# Mutational analysis of a minibinder against a terpene synthase domain

The target is a terpene synthase metal-binding domain-containing protein from Pentapetalae.

Target sequence: MKLIYKALLDVYEEIEEEMSKEGRFYCVYYAKEEMKNQVQAFFVEAKWFNEKYVPKFEEYMNNALVSCGYSALTTLSFVGMGDIVTKEAFDWVFSHPRMVKAAEIINRLMDDIVSTDFEQQRGHVVSGVECYMKQYGVSKQEAHEEFQRQIVNAWKDMNEELLKPTQVPMPLLVRVLNLARVMDLLYKNEDAYTHLGGVLIEGITSLLSDPMLL

Starting binder sequence: SRRFSEQREILREKTREVIEELDKSGPSPAEKRMVTKFIIMLAALLNQFDNNPYGDSDNDDDARWFFRFFGRVLERLKEMLKEYRRRRRRRQ

Predicted starting complex, target first:
Amino acid sequence: MKLIYKALLDVYEEIEEEMSKEGRFYCVYYAKEEMKNQVQAFFVEAKWFNEKYVPKFEEYMNNALVSCGYSALTTLSFVGMGDIVTKEAFDWVFSHPRMVKAAEIINRLMDDIVSTDFEQQRGHVVSGVECYMKQYGVSKQEAHEEFQRQIVNAWKDMNEELLKPTQVPMPLLVRVLNLARVMDLLYKNEDAYTHLGGVLIEGITSLLSDPMLL
Amino acid sequence: SRRFSEQREILREKTREVIEELDKSGPSPAEKRMVTKFIIMLAALLNQFDNNPYGDSDNDDDARWFFRFFGRVLERLKEMLKEYRRRRRRRQ
């Protein structure tokens, strides 16, 4: 856990001087804070596992939307965008606005659905499917159907946030939308996601070899 | 045909090195999964540049910045994994 945090922190410290010369030092601040939030959410998941605690679904989601890393990744995407990205844009992402939360829901719930097929690979972390099944006394298929409904509603929320007037410039909203679309395609692509015990290795290799068209 | 194919190959090789180091170092399965999930998310971020409707020099500069950043992250992860393994050996 601390390994990823330290590696990313070291890289951000290396680029702080570049950002300071461009008058964009605040970008690194927001990127570091998002990373701290994500790491803290990972600590919560590790604690739940060690205690053999299965949270109620709402408690799970409040933490898992942060641990999924979408907000941190969106902030990182903004660091590279140059002058169009202002401090206000980072404040917007940091507030977990409706559009970002919708993308977090899509990313989290699709990952949880697909991870059910690799139960021995869930590792030592409680899944959303397990939390939902325990809380409501429903089958795995019933939980998956509910997650699909929530995913559909999250896409509707994202589309509504693209309607004028927008809270931030459209190019920033397109970055949020396109990242969600790439993740959606990744989770639906069985060859990219499913073929190894380390399911993530095939996904990484595929993304780095042939970019997905949206 | 493929944009940034040389840079993508560099990242593929660096990713392979990190994965190999994860297997040697013996971080917990949860830590291994977390590291690989971060790498997938960064790779997904890079894919969005191929779908940018403003595909011009500003988009290419953004992509080059992220290739450098991603490469730095992968190198730092590899270094930290080697150090983690070295510290574990000394305690034994």

All structures and effects on binding are computed, and are best read as plausible estimates rather than measurements.

## 1. A44R and R76W

With A44R and R76W, predicted affinity falls below that of the starting design, which remains the baseline. In binder helix 2, Arg44 trades alanine's contact with target Val182 for Leu186 and hydrogen bonds to Tyr187 and Tyr193. In helix 3, Trp76 meets target Val11, Glu14 and Ile15 but forfeits salt bridges to Asp10 and Glu14. The binder shifts, possibly to accommodate the added bulk.

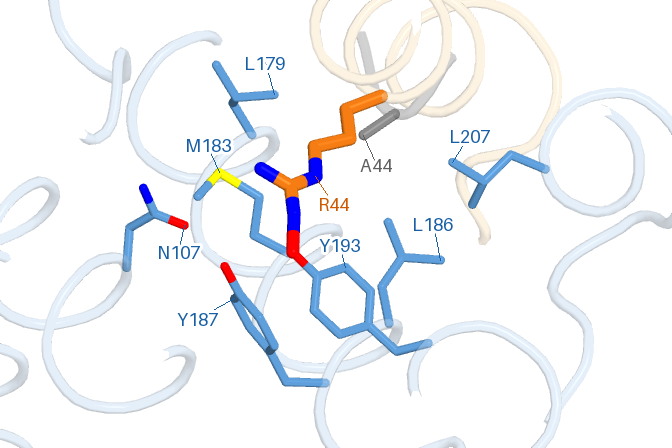
A44R near target Leu186, Tyr187 and Tyr193, with the old side chain gray, the new one orange and target residues blue. In every panel, a dashed line is a polar contact in that particular model; the description keeps to bonds found in a majority of the models.

## 2. N47L and D61R

Once N47L and D61R are made, the modelled interaction is strengthened, and both are retained. In helix 2, Leu47 loses asparagine's hydrogen bond to the target Met212 backbone but rests among Val182, Leu186 and Met212, a plausible match for a nonpolar side chain. In helix 3, Arg61 bonds to the target Met81 backbone, whereas aspartate had no stable partner. Either mutation could be responsible.

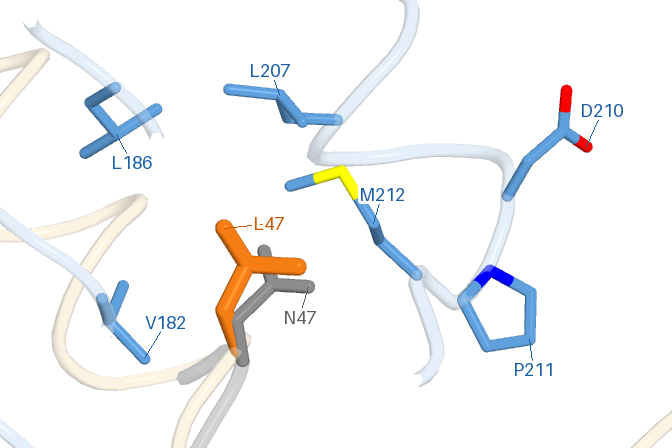
N47L among target Val182, Leu186, Pro211 and Met212.

## 3. E31K, K37V, F38Y and R61F

Introduced into the baseline, E31K, K37V, F38Y and R61F produce no net change in predicted binding and are not kept. In helix 2, Lys31 gains target Ile4 while Tyr38 loses it. Val37 meets target Phe42, shedding both a salt bridge to Asp111 and repulsion from Arg108. Phe61 exchanges the backbone hydrogen bond for contact with target Arg24, Gly80 and Gly82. These trades may cancel.

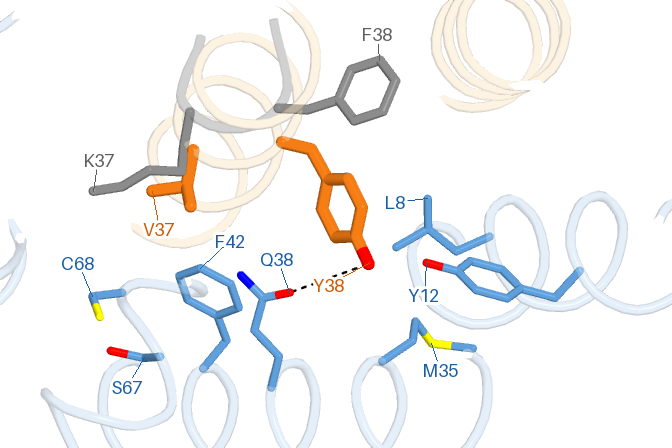
K37V and F38Y near target Leu8, Tyr12 and Phe42.

## 4. R12A and D58V

The variant carrying R12A and D58V is predicted to underperform the baseline and is dropped. In helix 1, Ala12 stays beside target Ser209 but lacks arginine's hydrogen bond to it. Position 58 in helix 3, previously unengaged, only grazes target Gly80 and Arg175. Binder Arg61 also loses its bond to target Met81, so lost polar contacts may underlie the decline.

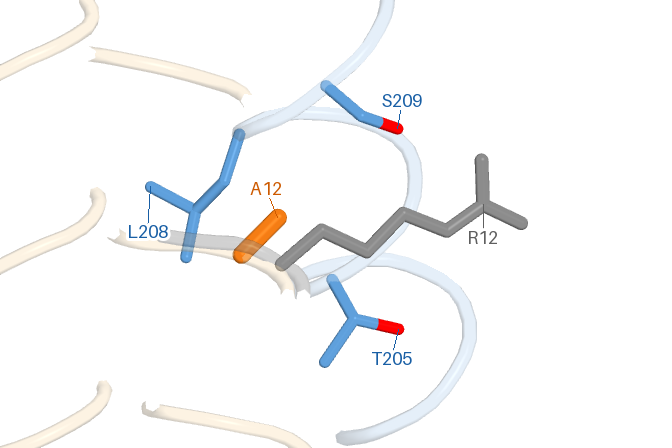
R12A beside target Thr205, Leu208 and Ser209.

## 5. R12A and M41Q

With R12A and M41Q, affinity is expected to stay put, and the baseline stands. Ala12 again loses the hydrogen bond to target Ser209, but binder Glu9 now supplies one, perhaps compensating. In helix 2, Gln41 keeps methionine's contact with target Leu73, and its amide bonds to the Cys68 backbone.

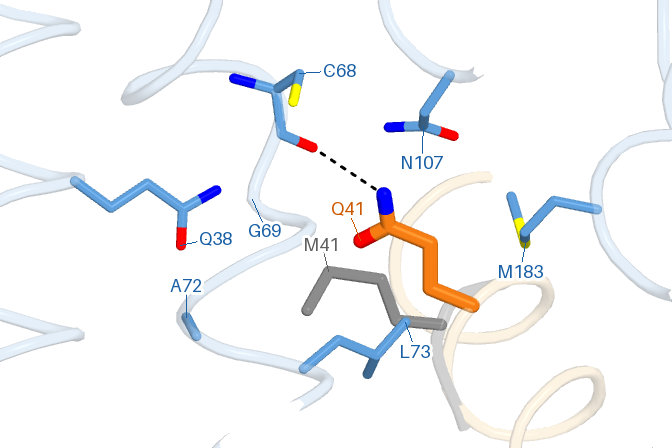
M41Q near target Cys68, Gly69 and Leu73.

## 6. R61M and D62V

Once R61M and D62V are made, the computed interaction is weakened, so neither is kept. Met61 gives up the bond to target Met81 and finds no lasting replacement. Val62 lies against target Gly80 and Met81 but cannot form aspartate's salt bridge with Arg175. Removing both polar links from this part of helix 3 is the likely cost.

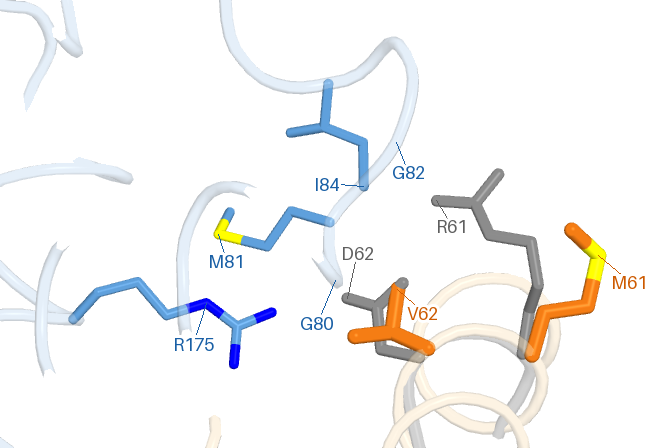
D62V and R61M near target Gly80, Met81 and Arg175.

## 7. P29E and F66L

Introducing P29E and F66L leaves predicted binding about the same, and the baseline is unchanged. In helix 2, Pro29 only brushes target His124, and Glu29 has no consistent partner. In helix 3, the smaller Leu66 retains target Ser77 but loses Leu76 and Gly80, suggesting that the ring is dispensable here.

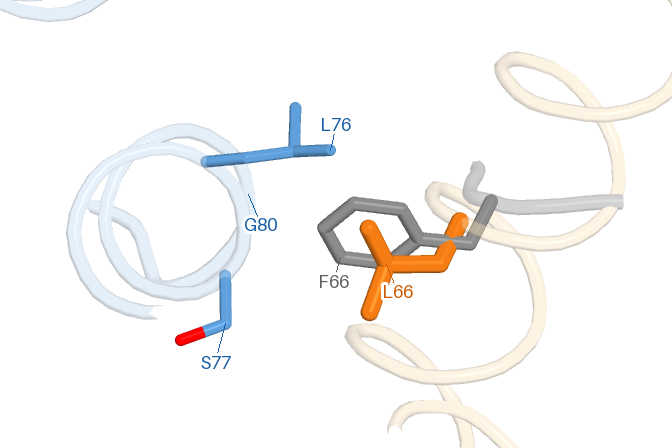
F66L beside target Leu76, Ser77 and Gly80.

## 8. N52E

The N52E variant falls short of the baseline in the prediction and is discarded. In the binder loop after helix 2, Glu52 turns a marginal contact with target Arg175 into a salt bridge. That apparently favorable pairing does not explain the result, although contacts with target Ile4 and Val125 are lost elsewhere.

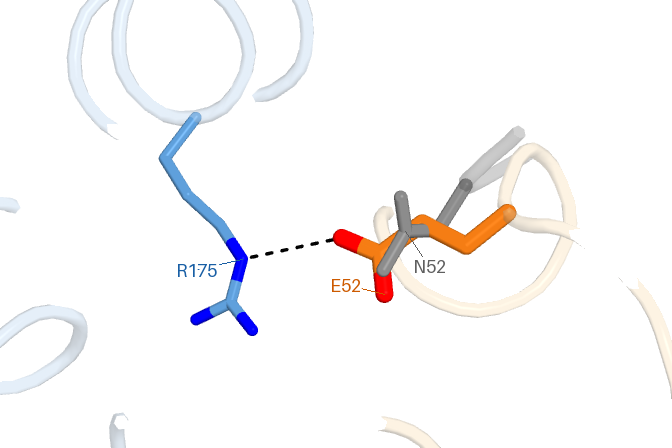
N52E beside target Arg175.

## 9. Q48S and N51L

With Q48S and N51L, affinity is predicted to increase, and this variant becomes the baseline. Near the end of helix 2, the shorter Ser48 touches target Asn178 instead of Arg175 and Leu179. Leu51 leaves target Leu214 for Asn178, Arg181 and Val182. A closer fit along this target helix may explain the gain, but the two contributions are not separated.

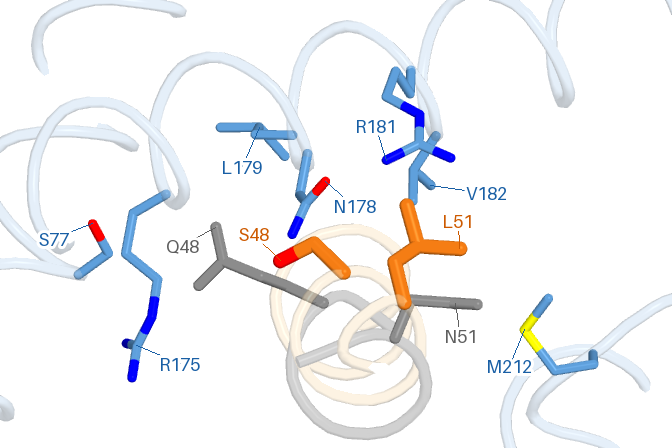
N51L and Q48S near target Arg175, Asn178, Arg181 and Val182.

## 10. N52T, R61Y, F66L and L81I

Once N52T, R61Y, F66L and L81I are made, the modelled interaction is undermined, and the set is rejected. Binder Thr52 and Ile81 remain as peripheral as their predecessors, while Leu66 adds target Ser77 to Leu76. Tyr61 rests on target Gly80 without arginine's bond to Met81. That loss may contribute, although variant 3 tolerates it.

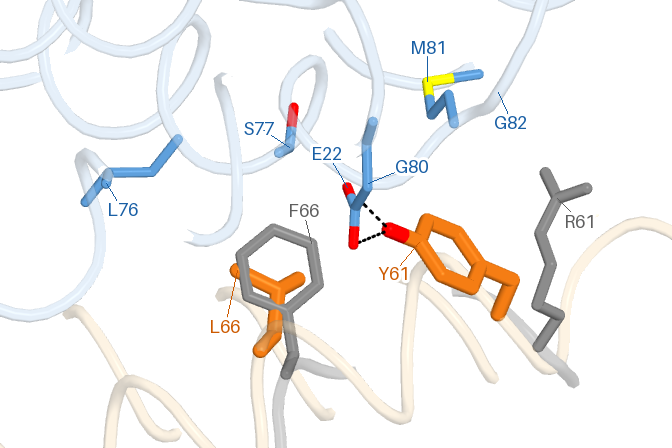
R61Y and F66L near target Leu76, Ser77, Gly80 and Met81.

## 11. P29A, A43M, D50V and L51N

Added to the baseline, P29A, A43M, D50V and L51N yield no net change in computed binding and are left behind. Binder position 29 stays unengaged. In helix 2, Met43 extends beyond target Leu207 to Ile204 and Leu208, while Val50 loses target Pro211. Asn51 hydrogen-bonds to target Asn178 and Arg181, which may offset the loss of leucine's packing.

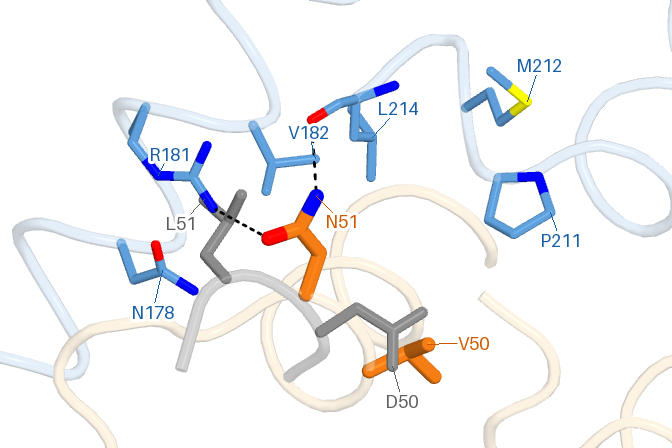
L51N and D50V near target Asn178, Arg181 and Pro211.

## 12. L51Y

The L51Y variant is predicted to match the baseline, so leucine stays. Tyr51 gives up target Arg181 and Val182 but remains against Asn178 and bonds to it through the binder backbone. The position appears to accept more than one kind of contact.

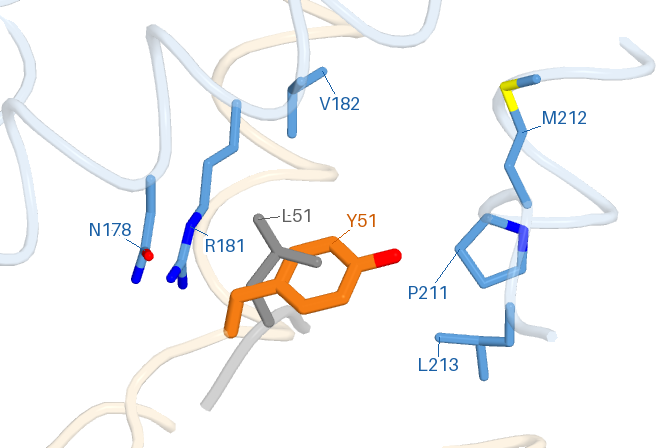
L51Y beside target Asn178, Arg181 and Val182.

## 13. M80L

With M80L, affinity is expected to rise, and the mutation is carried forward. In helix 3, Leu80 keeps methionine's contacts with target Lys6 and Ala7 but loses Leu3 in this model. The contacts do not explain the gain; a less flexible side chain may simply cost less to hold in place.

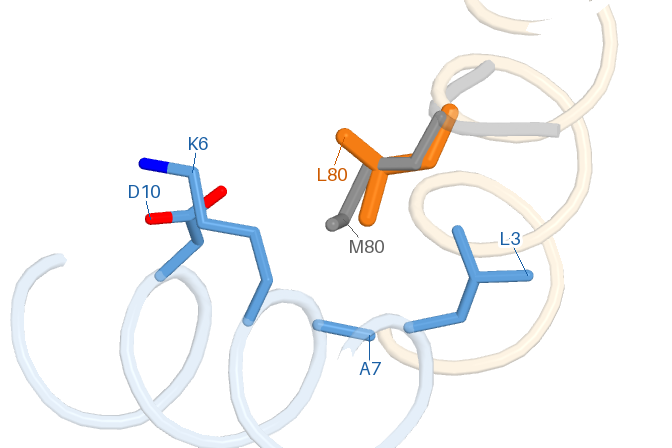
M80L near target Leu3, Lys6 and Ala7.

## 14. W65F

Once W65F is made, the predicted interaction is preserved, and the baseline keeps tryptophan. The smaller ring in helix 3 no longer reaches target Ile15 but still covers Met19, Val79 and Gly80, which seems sufficient for this nonpolar patch.

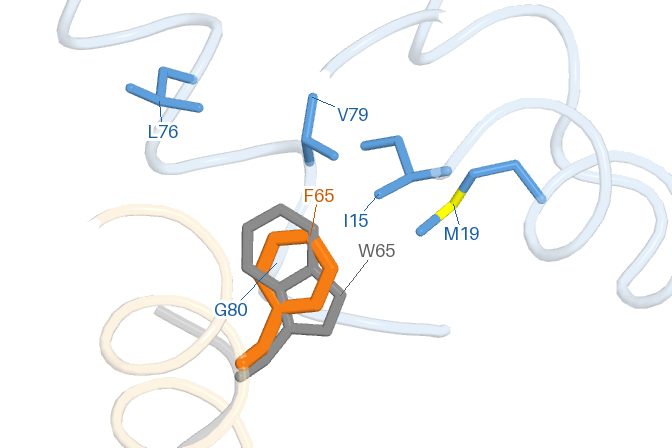
W65F among target Ile15, Met19, Val79 and Gly80.

## 15. E31F

Introduced into the baseline, E31F produces a loss in predicted binding and is not adopted. Binder Glu31 skims target Met1 and Leu3, whereas Phe31 settles against Leu3. Elsewhere, binder Leu51 parts from target Val182. The added local contact does not account for the decline, though this site may suit a charged residue better than a ring.

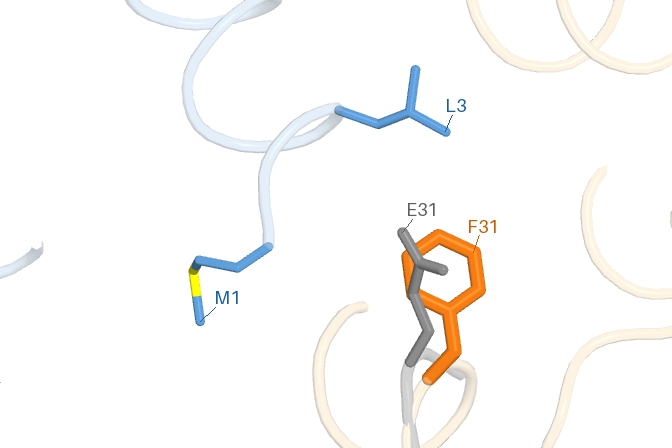
E31F beside target Met1 and Leu3.

## 16. M34A, I40F, L42M and W65F

The variant combining M34A, I40F, L42M and W65F is predicted to outperform the baseline and replaces it. In helix 2, Phe40 retains target Ile204 and exchanges Leu196 for Leu186 and Tyr187, suitable neighbors for an aromatic ring. Ala34 meets target Lys2 instead of Met1, and binder position 42 remains marginal. Phe65 keeps target Val79 and Gly80 but loses Ile15 and Met19. Because W65F alone is neutral, the gain probably involves the other mutations, none of which is isolated.

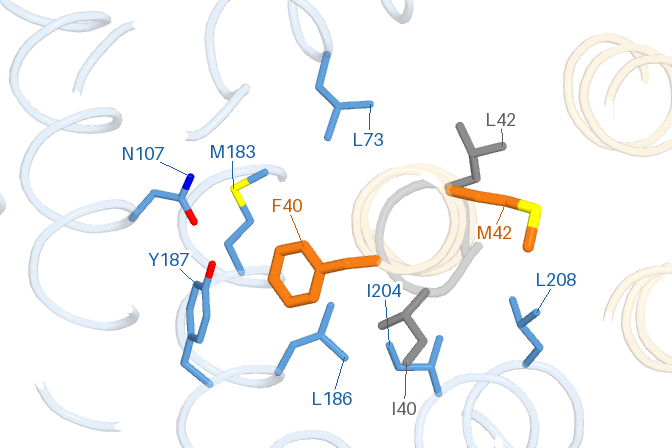
I40F and L42M near target Leu186, Tyr187, Ile204 and Leu208.

## Final design

Variant 16 is the best overall, with predicted binding far better than that of the starting design. It carries M34A, I40F, L42M, N47L, Q48S, N51L, D61R, W65F and M80L, and its interface is modelled with confidence.

Final binder sequence: SRRFSEQREILREKTREVIEELDKSGPSPAEKRAVTKFIFMMAALLLSFDLNPYGDSDNDRDARFFFRFFGRVLERLKELLKEYRRRRRRRQ

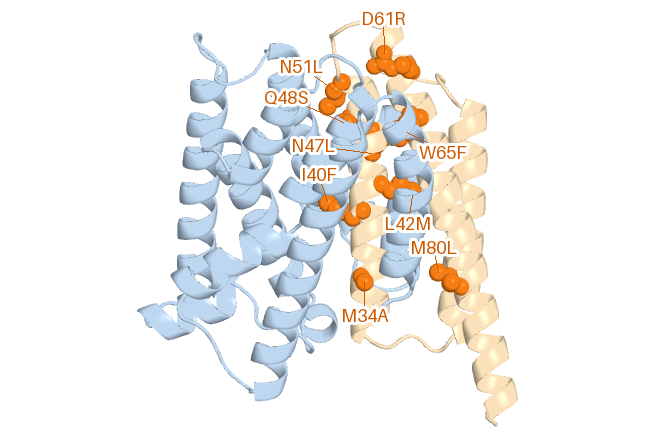
The final complex, with the target pale blue, the binder pale orange and side chains that differ from the start as orange spheres.

## What the predictions favor

The predictions favor a largely nonpolar face on binder helices 2 and 3. On helix 2, this means an aromatic residue at 40 against target Leu186, Tyr187 and Ile204, and leucines at 47 and 51 around target Val182, alongside a small residue at 48. These preferences come from combined mutations, and position 51 also accepts tyrosine. On helix 3, either tryptophan or phenylalanine at 65 covers target Val79 and Gly80, and leucine is preferred to methionine at 80, beside target Lys6 and Ala7. Binder Phe38, Leu45 and Phe69 provide further hydrophobic contact, although the last two are never varied.

The favored polar links join binder Arg61 to the target Met81 backbone, binder Asp62 to target Arg175, and binder Arg76 to target Asp10. Variants that include hydrophobic replacements at binder 62 or 76 fare worse, so those charges seem worth keeping. The clearest choices to avoid are phenylalanine at binder 31 and glutamate at binder 52, each of which lowers predicted affinity on its own despite forming a firmer local contact.